# A minibinder against the sigma factor-binding protein Crl

The surface of Crl that this binder covers is made mostly of loops, with adjoining pieces of helix and strand. It offers proline rings, aromatic side chains and leucines for nonpolar contact, interspersed with acidic and basic residues.

The target sequence is: MTVAIKKMPSRGRLFKLFTDLGPYFRKLQSTQDSFFFDCLEICVDAAADPAEREFYGWWAMLYRTDDGFEFERFDGLFDKQGDWTAHKFKKAEQKQIDAAFETFLLNITALIEEETGSTLCAREATLTEV

The starting design, a minibinder of 67 residues, is: GTKVILEENGKVVEFLEFKEKALNIEEVSVLVQRRLNREYHHYRDGITYYIKDVQTDRVYKVRVELV

The binder meets Crl through its helix, its third and fifth strands and a loop. Nothing here has been tested in an assay: the structures and all effects on binding are a model's predictions. Each variant is made from the baseline, the best design up to that point, and is compared with it.

## The binder's sheet and helix against the Crl loops

Y40G, in the binder's third strand, is predicted to bind worse. The tyrosine only grazes target P23 and R26, yet with glycine the model cannot place the binder reliably. So little direct contact is at stake that the cause may lie within the binder, since glycine makes a backbone more flexible and tends to destabilize a strand. Y40 stays.

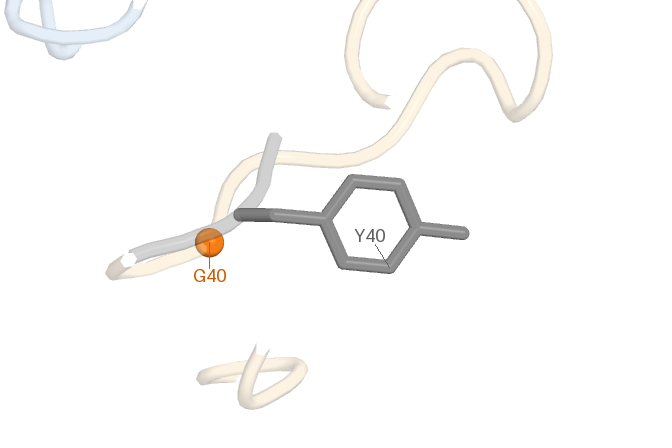
Y40G is laid onto the baseline pose, with the old side chain gray and the new one orange; target residues, blue in the close-ups, are too distant to be drawn here. Dashes in these pictures mark polar contacts in a single prediction; the text follows the consensus of the predictions, so the two can differ.

The loop mutation Q55D also lowers predicted binding and is set aside. Glutamine rests against target L28, whereas the aspartate variant has no dependable placement on Crl. Aspartate is shorter by a methylene group, so it plausibly offers the leucine less nonpolar surface while holding its charge closer to the binder's backbone.

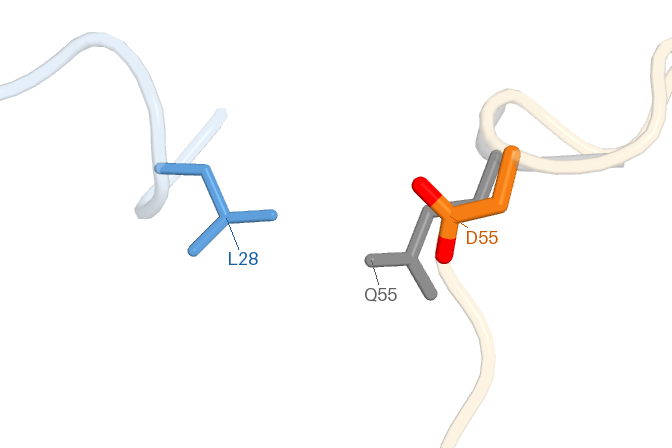
Q55D is overlaid on the baseline pose beside target L28.

With R35K, in the helix, predicted binding is about the same. Neither arginine nor lysine makes a lasting contact with Crl, and the exchange preserves the positive charge, so the interface has little to respond to. The baseline keeps R35.

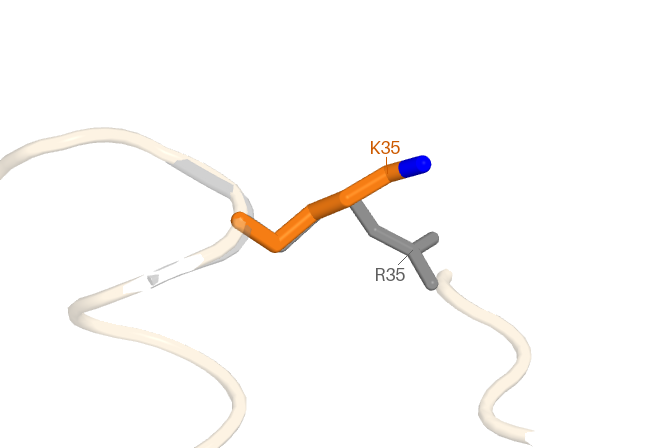
R35K is shown with no target residue near enough to draw.

Q33W, also in the helix, is predicted to bind far worse and is dropped. The glutamine lies against target P23, and with tryptophan no trustworthy complex emerges. Binder E26, S29 and H42 gather around the same proline, which suggests that there is too little room for a rigid indole ring.

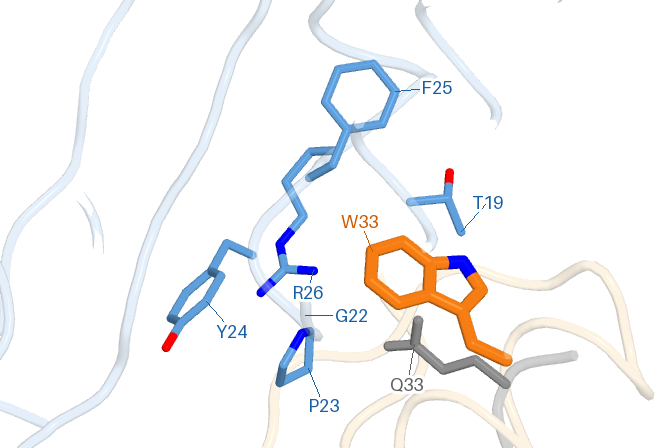
Q33W is shown with target T19, G22, P23, Y24, F25 and R26.

In the fifth strand, V59M gives worse predicted binding. Valine touches the ring of target P50, but the methionine variant's position on Crl is uncertain. Both side chains are nonpolar, so shape is the likelier issue: valine is compact and well suited to a strand, while methionine is long and flexible. V59 remains.

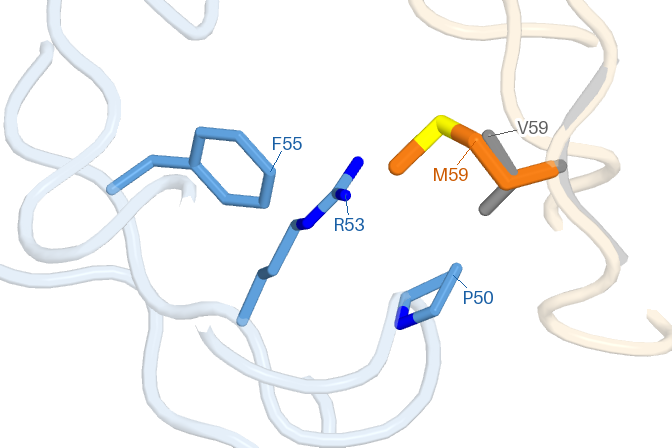
V59M is laid onto the baseline pose near target P50, R53 and F55.

H41I, in the third strand, is expected to bind worse and is not kept. Histidine forms a hydrogen bond with target D38 and nestles against D38, L40 and F78. The isoleucine variant yields no reliable arrangement from which to read new contacts. It necessarily gives up the side-chain hydrogen bond, but that need not be the cause, since a side chain branched next to the backbone may simply fit this site poorly.

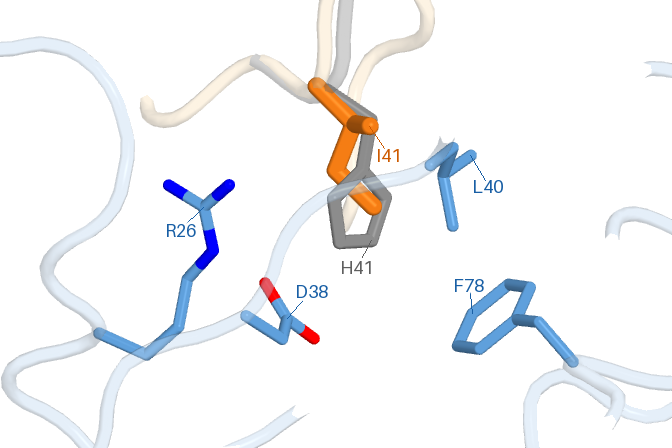
H41I is overlaid on the baseline pose among target R26, D38, L40 and F78.

Back in the fifth strand, the model rates V59I a worse binder. Isoleucine retains valine's branching and adds just one carbon, yet the contact with target P50 gives way to an unsettled complex. Taken with V59M, this suggests that the space beside the proline suits valine and little that is larger. The starting design is still the baseline.

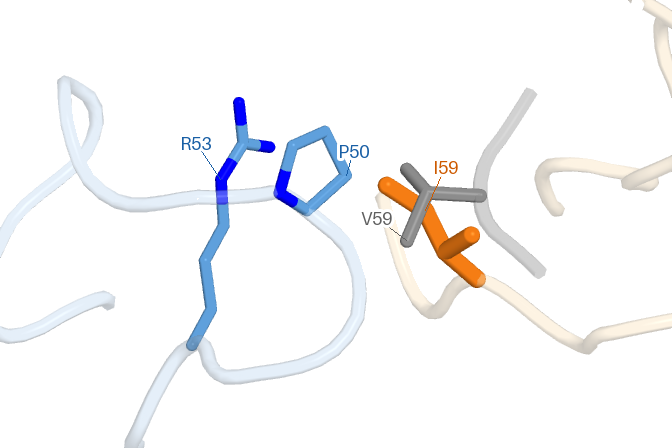
V59I is shown next to target P50 and R53.

## The target's aromatic patch and charged side chains

K52I, in the fourth strand, leaves predicted binding essentially unchanged. Lysine has only a glancing contact with target F78, while isoleucine settles against target F55. An aliphatic side chain is a reasonable partner for a phenyl ring, but the new contact brings no evident net benefit, and K52 stays.

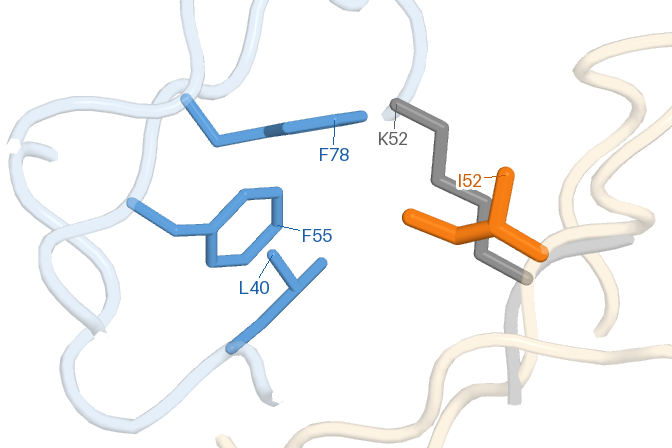
K52I is shown with target L40, F55 and F78.

Y43W, in the third strand, is predicted to bind better. Tyrosine hydrogen-bonds to target R53 and leans on target F55. Tryptophan keeps the F55 contact and loses the hydrogen bond, while elsewhere binder Y50 comes against target P50 and binder V59 reaches target A51. The broader ring probably seats the sheet more snugly on this nonpolar patch, outweighing the lost bond. This variant becomes the baseline.

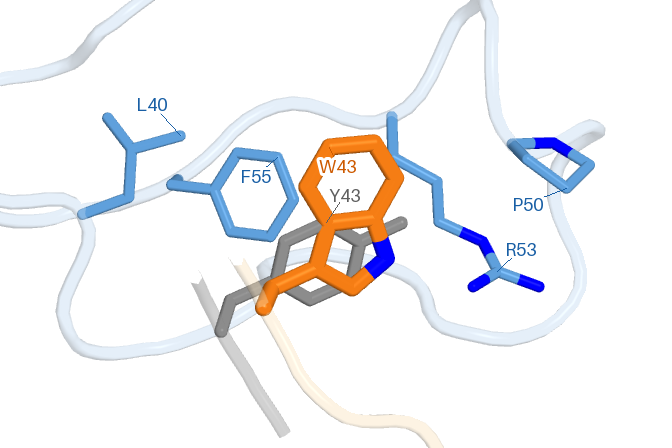
Y43W is shown among target L40, P50, R53 and F55.

The helix mutation R34K improves predicted binding and is carried forward with W43. Arginine and lysine each form a salt bridge with target D20. The lysine also sits near the like charge of target K16, which would ordinarily be unfavorable, so the contacts do not explain the gain.

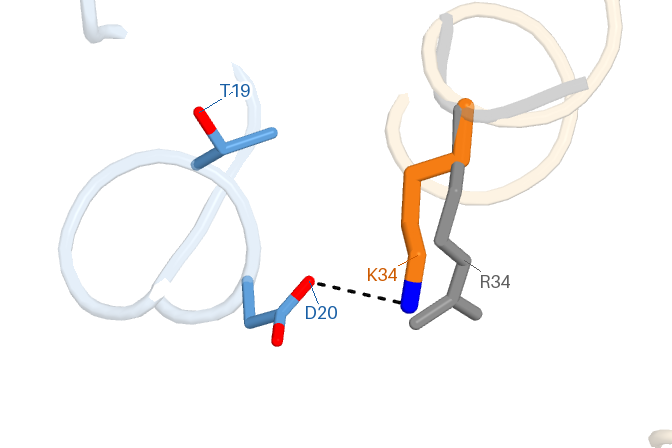
R34K is shown beside target T19 and D20.

With D45Q, in the third strand, predicted binding is far worse. Aspartate forms a salt bridge with target R53, whereas the neutral glutamine lies against target C43 and A46. Binder W43 and Y50 also both lose their baseline contact with target P50. The charge pair therefore appears to help hold the neighboring aromatic rings in place, a role the glutamine's contacts do not fill. D45 is retained.

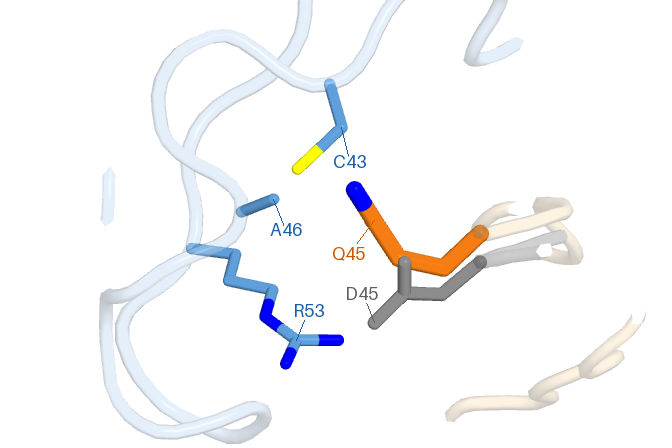
D45Q is shown with target C43, A46 and R53.

D57K, a charge reversal in the fifth strand, is computed to bind better. Aspartate has no persistent partner on Crl, and lysine just brushes target Q81 and G82. Farther away, binder Y40 gains a backbone hydrogen bond to target R26. The lysine's own contact is so light that the benefit may come from a small shift in seating or from the altered charge. K57 joins W43 and K34 in the baseline.

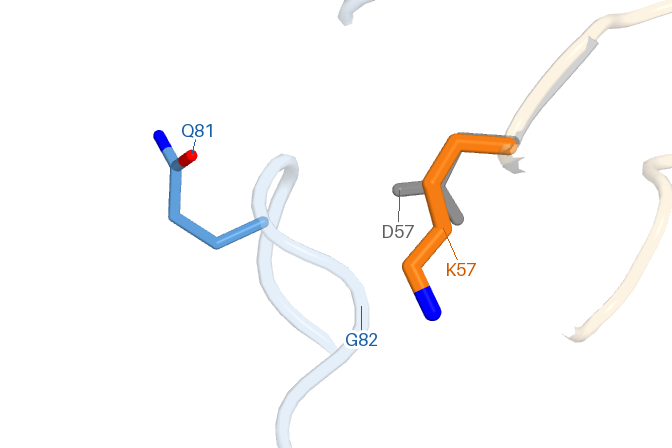
D57K is shown near target Q81 and G82.

K11E/Y50W, in the second and fourth strands, makes no appreciable difference to predicted binding. Binder position 11 has no steady contact with either side chain, and tryptophan at 50 meets target P50 as tyrosine does. Binder E26 gains contact with target Y24, and binder K52 a hydrogen bond to the backbone of target A51. The larger ring seems to add little, although the two mutations cannot be judged separately. Neither is kept.

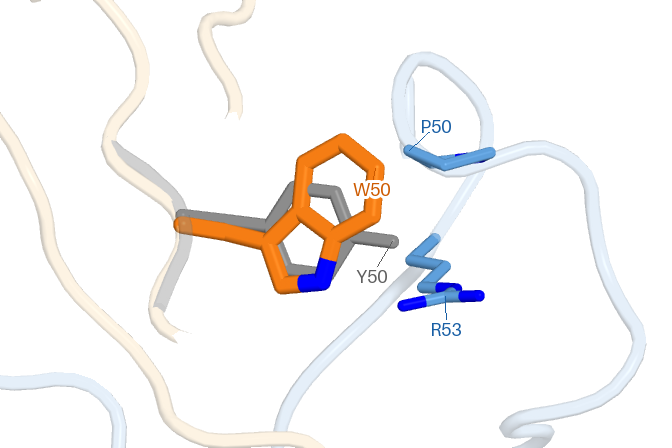
Y50W is shown with target P50 and R53.

## Around the target's P23 loop and the binder's periphery

E39L, in the third strand, is predicted to bind far worse. Glutamate runs along target R26 and K27 and hydrogen-bonds to the K27 backbone; with leucine, the model finds no convincing way to seat the binder. Leucine's side chain can neither accept that bond nor complement these basic residues, and either loss could account for the result. E39 stays.

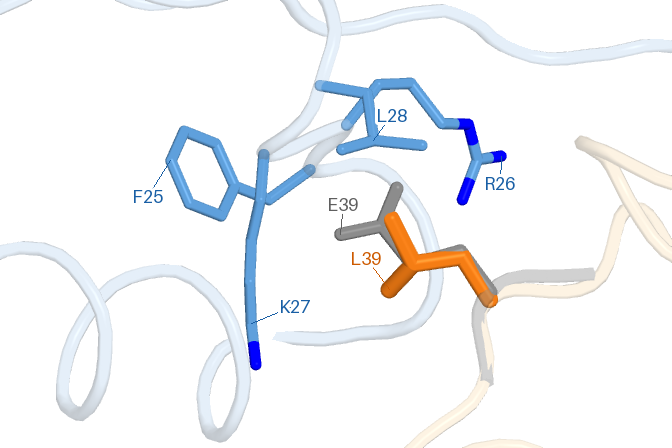
E39L is shown alongside target F25, R26, K27 and L28.

S29V/V64W, which changes the helix and the fifth strand, gives better predicted binding. Valine, like serine, sits against target P23, and binder position 64 has no stable contact before or after. Binder K52 gains a hydrogen bond to the backbone of target A51, while binder H42 loses touch with target Y24. Valine may be the better nonpolar partner for the proline, but W64 could act through the binder's fold, so the credit belongs to the pair. Both enter the baseline.

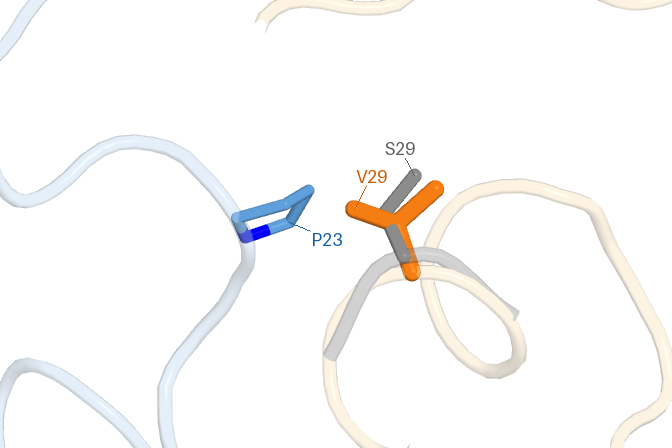
S29V is shown against target P23.

For H41L, in the third strand, the predicted binding is level with the baseline. Leucine keeps the contacts with target L40 and F78 but gives up those with D38, including the hydrogen bond, and binder E26 picks up target Y24. That hydrogen bond thus looks dispensable. The contrast with H41I points to side-chain shape, as leucine and histidine both branch farther from the backbone than isoleucine, though the two variants come from different baselines. H41 remains.

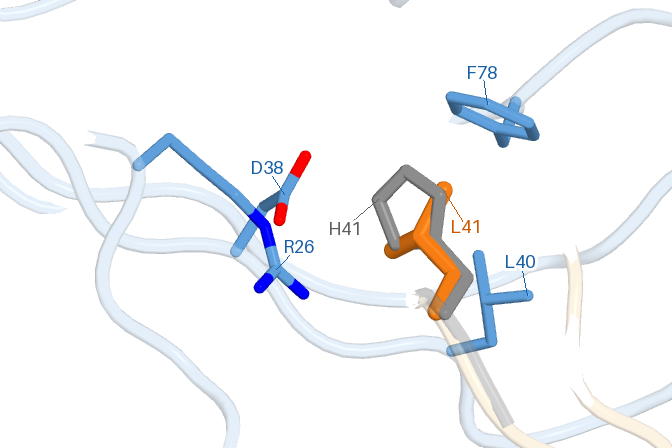
H41L is shown among target R26, D38, L40 and F78.

L23E, in a binder loop, is predicted to bind about as well as the baseline. Neither side chain engages Crl consistently, which probably explains why a switch from nonpolar to acidic is tolerated. Binder E26 again gains contact with target Y24, to no evident advantage, and the mutation is not carried forward.

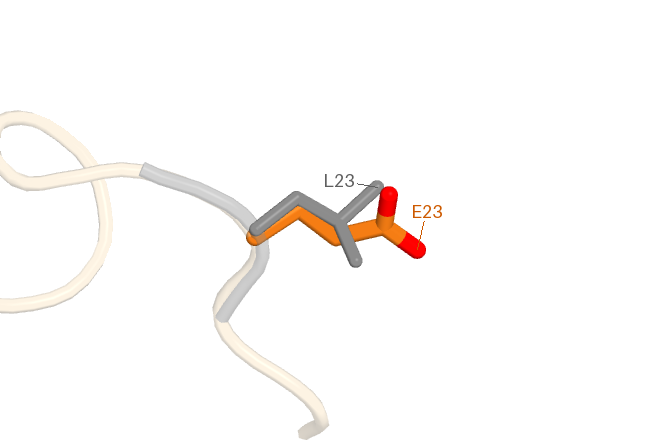
L23E is shown with no target residue close enough to appear.

The pair of loop mutations L23E/Q55E likewise leaves predicted binding about where it is, and neither is adopted. Binder E23 still has no steady partner, and E55 rests on target L28 just as glutamine does. Since L23E alone is neutral, Q55E appears neutral too. Despite the different baselines, this suggests that Q55D suffers from its shorter reach more than from negative charge as such.

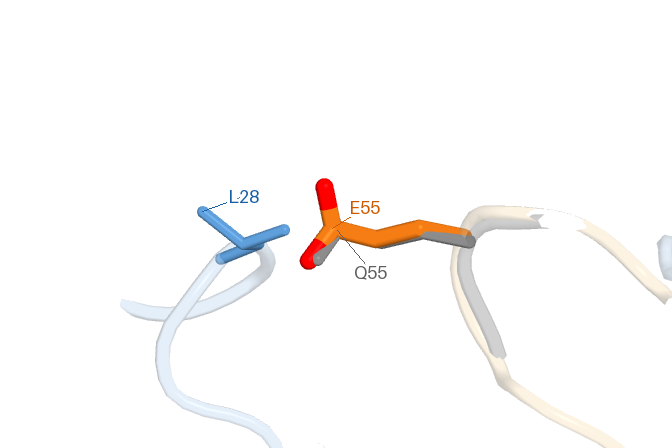
Q55E is shown beside target L28.

## The interface as a whole

The best design in the series carries S29V/R34K/Y43W/D57K/V64W. It is predicted to bind far better than the starting design, and its interface is modelled with confidence.

Its sequence is: GTKVILEENGKVVEFLEFKEKALNIEEVVVLVQKRLNREYHHWRDGITYYIKDVQTKRVYKVRWELV

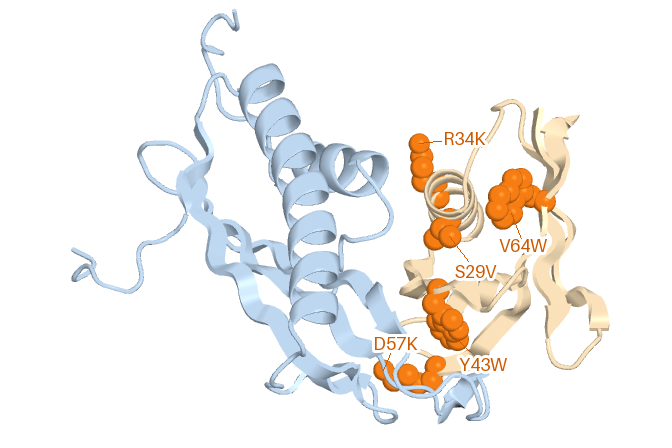
The whole final complex is shown with Crl in pale blue, the binder in pale orange and the side chains that differ from the start as orange spheres.

On the helix side, the predictions favor a close fit around target P23, supplied by binder E26, V29, V30 and Q33, together with H42 from the sheet. Binder position 34 pairs a positive charge with target D20, and lysine is preferred to arginine. The support for V29 comes only in combination with W64.

Along the third strand, they favor acidic side chains on either side of a largely nonpolar center: E39 against target R26 and K27, and D45 paired with target R53. Between these, binder position 41 takes histidine or leucine against target L40 and F78, and position 43 does better with tryptophan than tyrosine, covering target P50 and F55. Beyond that strand, the favored choices are a compact valine at 59 beside target P50 and A51, a side chain of glutamine's or glutamate's length at 55 for target L28, and lysine over aspartate at 57.

The changes most worth avoiding, by these predictions, are trading away the carboxylate at binder position 39 or 45 and placing a bulky ring at 33. Glycine at 40, isoleucine at 41, aspartate at 55, and methionine or isoleucine at 59 are also expected to weaken binding.